# Antibody mutations at the surface of WcvA

The target is WcvA from Gammaproteobacteria.

Target sequence: MKYLVTGVAGFIGSQVVARLCALGHQVIGIDNLNDYYDVNLKLARLDEINPLTTFQFIEMEVLLHYLKSNNLIKLYT

Starting heavy (HC) and light (LC) variable domains, each numbered sequentially: VH: EVQLVESGGVLVKPGGSLKLSCAASGFTSSAGYTSWVRQTPEKRLEWVATITYSGSYIYYTDDVKGRFTVSRDNARNNLFLQMSHLRSEDTGIYYCSRLSYRSHKFFWGRGTTLTVSS VL: DIQMTQSPTSLSVSVGETVTITCRISENFPFTVAWYQQKEGKSPQLLVYAVSFLADGVPSRFSGSGSGTQYSLKINSLQSEDFGNYYCQHYKGFRLTFGGGTKVEIK

Computed backbone of the complex, before any changes:
């Protein structure tokens, strides 16, 4: 089964990704990597889940650009 | 300015050992995994190994398993490639390359040249 | 394992021509596809990342595109400084994968 998970660099999100991958699911994860606090903690969590062979991380602005460029979404400003 | 500088490449006899270094500077974030990539004399680019920032995960291409070891010293922003049992097919230019999760792009060093020949 | 097949292997073209280099990838959604230019004696230089983002300082005559399993680098109105080797690249997990390269020579 395929899942889309947001906030994957967060404490809960990274654990959800690890669990879904351990159950054999495919996971696409999104995060904007905001650094209001300590962005290095978010990036350390990404380092732990990015190795999972059924996981793919997409940074939110890169995803939004892809979707807009292919006319898949409209963005409000 | 972000920079990656590889060093330590020299001429080595087959069966020899060598340690390459990669010094990182100018990065405002310490995250993102770093890879060793080599370019053969035929100009092919080949992935060699990847290490996460924490060092908790290290992966090697099959050709180098058991012969190469990656390590890092995050306090000094250094990455190392310890090579042993070198073969002629290990000849090439060795680059370190660091991932940015924010952009999904890699920063590359200038490379250091290893020649394995009698 | 992910396979990347880059074509053509070489091109001989005149200044002002349009060049297209293609990379076929054995993966769905390879959104991390990047393109590099390498001039003799230099390291690879990023041209395009994440399929279609142009790297800073790269002339607008370069563009990347693609979807599914097929991705392209296009050089409009090729200039004399554009000769060299070109590579596609993808990454997933820990593994980086590169195309075999395309040598672009100016006639």
């Amino acid at each position: 089964m395929k899942y889309l998970v947001t906030g994957v660099a967060g404490f809960i999100g990274s654990q959800v990704v690890a669990r879904l991958c351990a159950l054999g699911h495919q996971v696409i994860g999104i995060d904007n990597l905001n650094d209001y606090y300590d962005v290095n903690l978010k990036l350390a969590r990404l380092d732990e889940i990015n190795p999972l062979t059924t996981f793919q991380f997409i940074e939110m602005e890169v995803l939004l650009h892809y979707l807009k460029s292919n006319n898949l979404i409209k963005l409000y400003t | 300015e972000v920079q990656l500088v590889e060093s330590g490449g020299v001429l080595v006899k087959p069966g020899g050992s060598l340690k390459l270094s990669c010094a990182a500077s100018g990065f405002t974030s310490s995250a993102g995994y770093t890879s060793w990539v080599r370019q053969t004399p035929e100009k092919r680019l080949e992935w060699v190994a990847t290490i996460t920032y924490s060092g908790s995960y290290i992966y090697y291409t099959d050709d180098v398993k058991g012969r190469f070891t990656v390590s890092r010293d995050n306090a000094r922003n250094n990455l190392f490639l310890q090579m042993s049992h070198l073969r002629s097919e290990d000849t090439g230019i060795y680059y370190c390359s660091r991932l940015s999760y924010r952009s999904h792009k890699f920063f590359w060093g200038r490379g250091t040249t290893l020649t394995v020949s009698s | 394992d992910i396979q990347m097949t880059q074509s053509p292997t070489s091109l001989s073209v005149s200044v002002g021509e349009t060049v297209t280099i293609t990379c076929r990838i054995s993966e769905n959604f390879p959104f991390t596809v990047a393109w590099y230019q390498q001039k003799e004696g230099k390291s690879p230089q990023l041209l395009v990342y994440a399929v279609s983002f142009l790297a800073d300082g790269v002339p607008s005559r370069f563009s990347g595109s693609g979807s599914g399993t097929q991705y392209s680098l296009k050089i409009n109105s090729l200039q004399s400084e554009d000769f060299g080797n070109y590579y596609c690249q993808h990454y997933k997990g820990f593994r980086l994968t590169f195309g075999g390269g395309t040598k672009v020579e100016i006639k």

All structures and binding effects here are computed, and only experiments could confirm them.

## The CDR3 loops

What does LC F94Y do to a CDR-L3 ring that rests against target P51? It is predicted to be tolerated, with no real change, and is not kept. Tyrosine stays on P51 and also reaches T53, but its hydroxyl seems to add little.

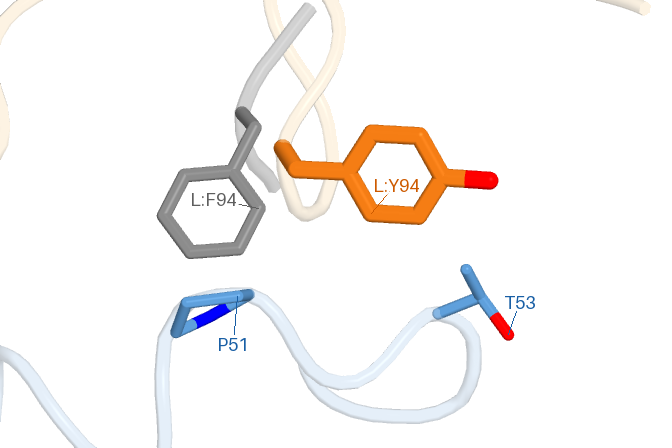
LC F94Y near P51 and T53, with the old side chain gray, the new one orange and target residues blue. Only one of the repeated predictions is pictured each time, with dashes for its possible hydrogen bonds; a bond that most other predictions lack is treated as absent in the text.

How does HC R102K fare in CDR-H3, where arginine touches target L33 and hydrogen-bonds to its backbone? The result is a predicted gain, and it is carried forward. Lysine bonds to the backbone of target N32 instead and forms a salt bridge with E59. Its compact charged tip probably fits this polar site better.

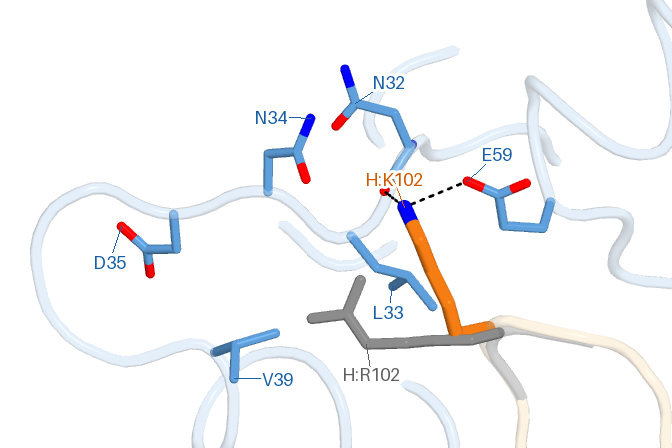
HC R102K beside target N32, L33 and E59.

## Light-chain contacts

What happens with LC F53L, which replaces a CDR-L2 ring lying against target V62, H65 and Y66? It ranks higher and becomes the best design so far. Leucine keeps H65 and Y66, while HC Y53 and HC S54 gain hydrogen bonds to target N40 and D47. A smaller hydrophobic group may let the whole antibody settle more closely.

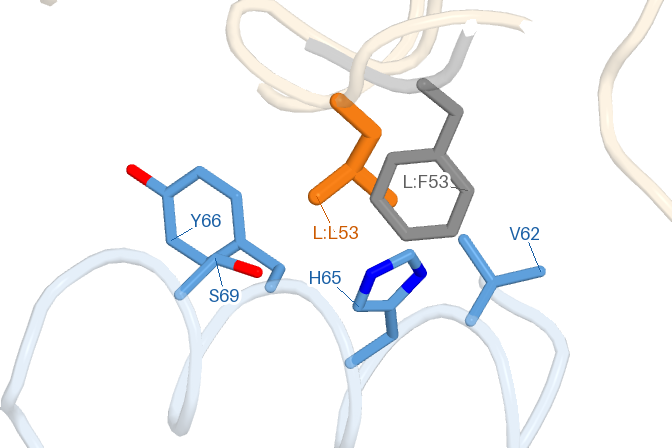
LC F53L with target V62, H65 and Y66.

Does the same exchange matter in CDR-L1, where LC F29L removes a ring that leans on target Q56? The ranking is essentially unchanged, so phenylalanine stays. Leucine only grazes Q56. Elsewhere LC V51 meets target Y66, while HC Y101 loses target F57 and LC G93 loses its bond to N50; these shifts may offset one another.

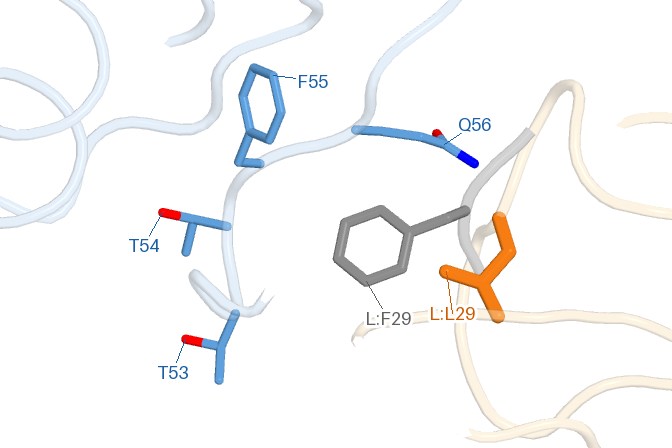
LC F29L near target F55 and Q56.

What about LC T32N, in the same loop, where threonine hardly reaches target Q56? This mutation is predicted to be advantageous and is retained. Asparagine hydrogen-bonds to Q56, and neighboring LC F31 gains contact with target V62. The longer side chain likely spans the gap, allowing the two amides to pair.

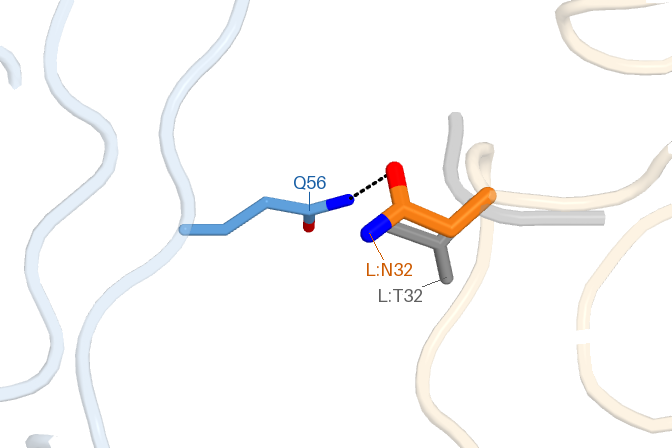
LC T32N facing target Q56.

How does LC L53A compare with the leucine sitting against target H65 and Y66? It is expected to hurt, and leucine remains. Alanine makes no lasting contact with the target, although LC F31 picks up L63. Taken with the phenylalanine result, this suggests a medium-sized hydrophobic residue is the best fit for this helix.

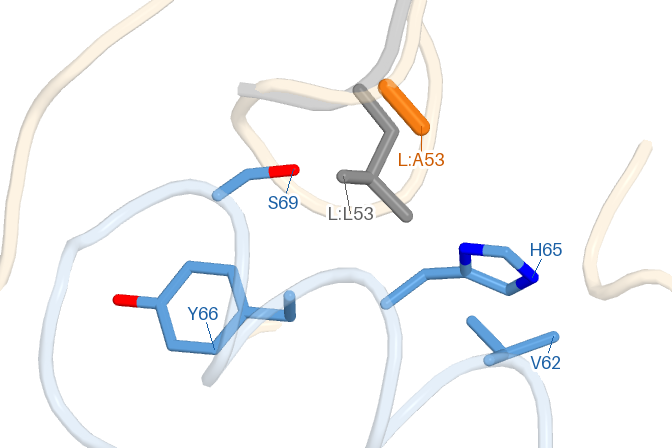
LC L53A opposite target H65 and Y66.

What follows from LC F94R, now that the ring touches target D47, N50 and P51? A predicted loss, so it is dropped. Arginine merely brushes P51 and forms no salt bridge with D47, and the backbone bond from LC G93 to target N50 disappears. Since tyrosine is tolerated, the site seems to prefer an aromatic face.

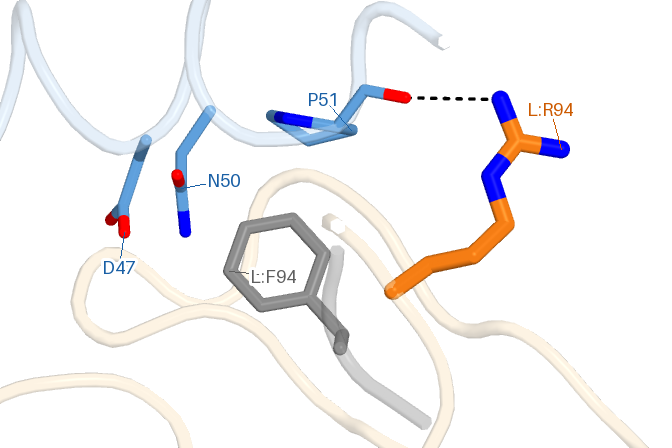
LC F94R with target D47, N50 and P51.

## The heavy-chain loops

How does the pair HC K102R + HC H104N perform? In the best design so far, the lysine touches target L33, hydrogen-bonds to N32 and N34, and forms salt bridges with E59 and E61. The histidine lies along target F57, I58, E59 and V62, bonding to the E59 backbone.

This candidate ranks far lower and is discarded. Arginine returns to L33 and its backbone, without the salt bridges. Asparagine keeps the E59 bond and V62 but leaves F57 and I58, and LC G93 loses target N50. Lost charge pairing and lost packing probably both matter, though their shares cannot be separated here.

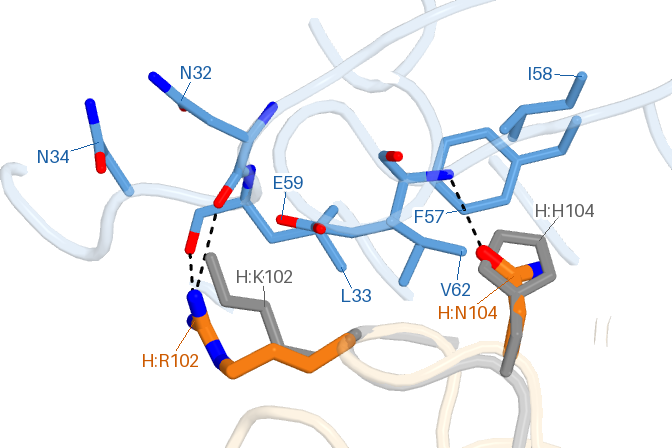
HC K102R + HC H104N among target L33, F57, I58, E59 and V62.

What is the effect of HC Y101W, where CDR-H3 tyrosine nestles against target L43, L46 and F57 and hydrogen-bonds to D47? The candidate is inferior by the score and is set aside. Tryptophan keeps the hydrophobic contacts and adds N50, but loses the D47 bond. Its bulk may also disturb the fit, as HC K102, LC L53 and LC K92 all lose contacts.

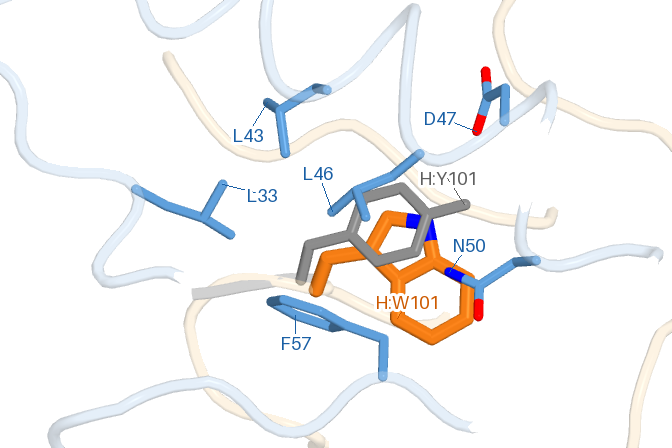
HC Y101W against target L43, L46, D47 and F57.

And HC Y53H in CDR-H2? Tyrosine here touches target N40 and L43, hydrogen-bonds to N40, and bonds through its own backbone to D47. The prediction is about level, and the mutation is not adopted. Histidine preserves both bonds and the L43 contact, though HC K102 loses target N34. A smaller ring apparently does much the same job.

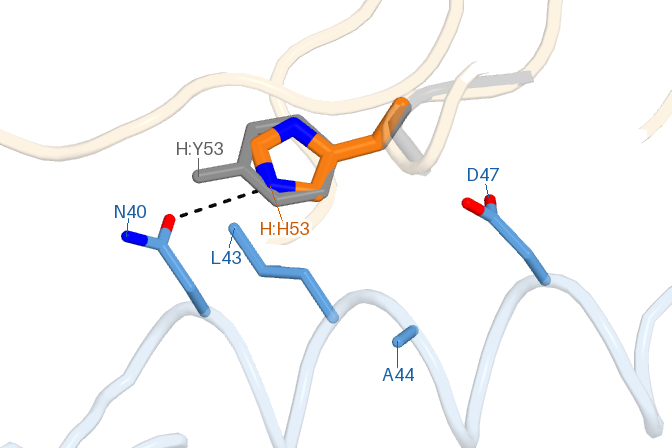
HC Y53H beside target N40, L43 and D47.

What does HC Y101K do in place of the tyrosine that engages target L43, L46, F57 and D47? It is predicted to be damaging, so tyrosine stays. Lysine holds only L43 and does not pair with D47. Both replacements lose the D47 bond, suggesting that this site rewards a ring and a well-placed hydroxyl together.

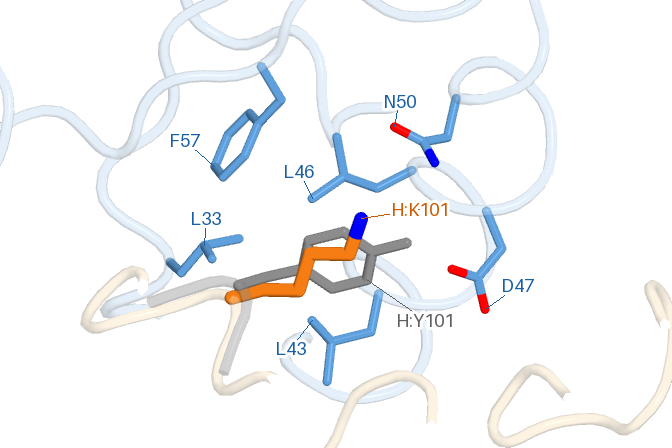
HC Y101K near target L43, L46, D47 and F57.

## Around target I58 and E59

How does the design respond to LC F31Q, at a CDR-L1 ring that covers target I58, V62 and Y66? There is a large predicted loss, and the candidate is rejected. Glutamine only skims Q56 and V62, and the antibody shifts position. LC F29 finds target Q26 and I28, while HC Y101 loses F57 and HC K102 loses contacts with N32 and E59. The ring probably anchors the antibody on this hydrophobic patch.

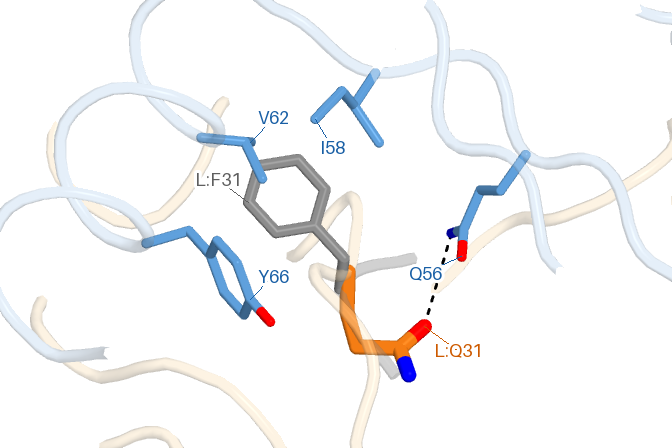
LC F31Q with target I58, V62 and Y66.

What happens when HC K102L replaces the lysine that bonds to target N32 and N34 and pairs with E59 and E61? It ranks lower and is not kept. Leucine still touches L33 and E59, but its side chain can form neither hydrogen bonds nor salt bridges. Lysine's advantage over both leucine and arginine likely lies in where it places its charge.

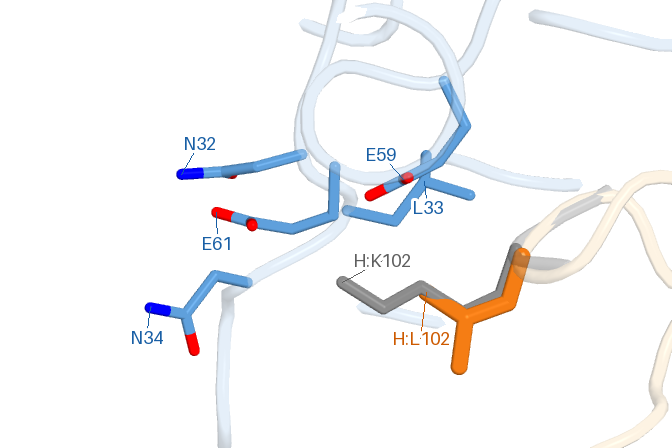
HC K102L among target N32, L33, E59 and E61.

## CDR-H2 and the light-chain framework

What comes of HC Y53F + LC Y49F? The HC tyrosine touches target N40 and L43, with a side-chain bond to N40 and a backbone bond to D47. The LC tyrosine, in the framework, scarcely meets target V62 and H65.

The pair is superior by the score and becomes the best design so far. HC F53 keeps the packing and backbone bond but gives up the N40 hydrogen bond, while LC F49 only grazes V62. These contacts do not explain the gain, and neither mutation can be credited alone.

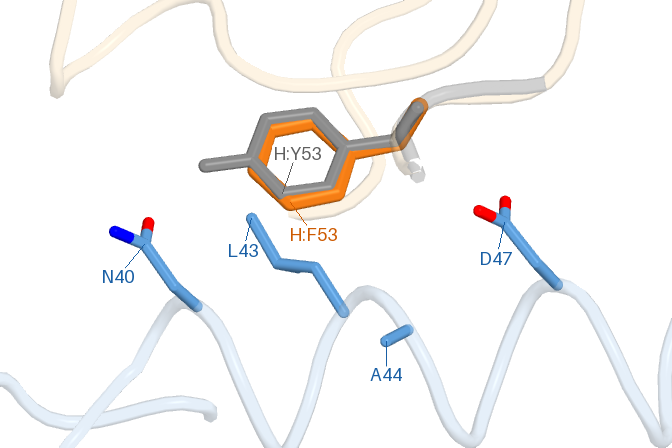
HC Y53F beside target N40, L43 and D47.

How does HC F53R fare where the ring rests on target N40 and L43 and the backbone bonds to D47? It is expected to hurt, so phenylalanine is retained. Arginine keeps L43 and the backbone bond but leaves N40, and neighboring HC S54 loses its bonds to D47. A ring, whether tyrosine, histidine or phenylalanine, may hold this loop in place better.

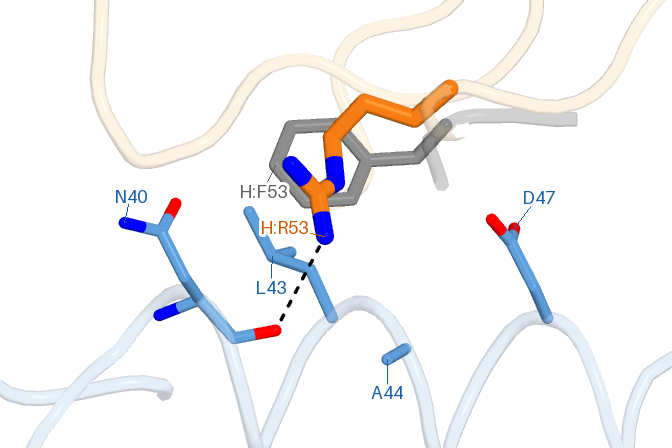
HC F53R near target N40, L43 and D47.

## The resulting design

The best design overall carries HC Y53F + HC R102K + LC T32N + LC Y49F + LC F53L. It ranks far higher than the start, and its interface is predicted with confidence.

Its sequence is: VH: EVQLVESGGVLVKPGGSLKLSCAASGFTSSAGYTSWVRQTPEKRLEWVATITFSGSYIYYTDDVKGRFTVSRDNARNNLFLQMSHLRSEDTGIYYCSRLSYKSHKFFWGRGTTLTVSS VL: DIQMTQSPTSLSVSVGETVTITCRISENFPFNVAWYQQKEGKSPQLLVFAVSLLADGVPSRFSGSGSGTQYSLKINSLQSEDFGNYYCQHYKGFRLTFGGGTKVEIK

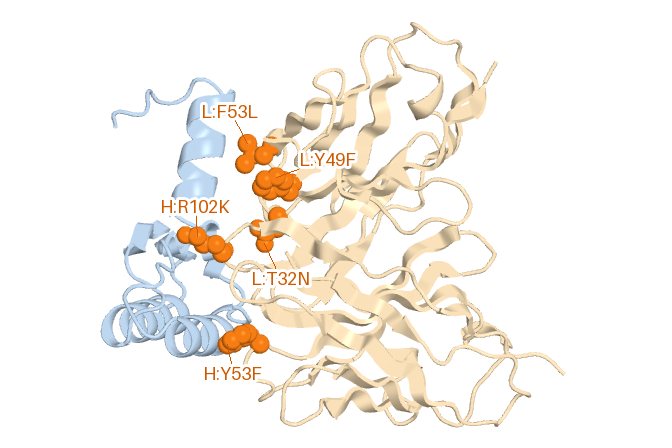
The final complex, with WcvA pale blue, the antibody pale orange and the mutated side chains as orange spheres.

## What WcvA wants from a binder

The predictions favor aromatic residues on the target's hydrophobic patches: phenylalanine at LC 31 over I58, V62 and Y66, and tyrosine at HC 101 over L43, L46 and F57, bonding to D47. Rings also suit HC 53 beside target L43 and LC 94 beside P51, with more freedom of choice. Target H65 and Y66 are best met by leucine at LC 53.

Among polar contacts, the predictions favor lysine at HC 102 for target E59 and the N32 backbone, and asparagine at LC 32 for Q56. Histidine at HC 104 appears worth keeping along target F57 to E59, though it is never varied alone.

They argue against a polar replacement such as glutamine at LC 31, enlarging HC 101, shrinking LC 53 to alanine, or removing the charge at HC 102. Trading rings for positive charges near target D47 is also disfavored: at HC 53, HC 101 and LC 94, it costs packing and yields no salt bridge.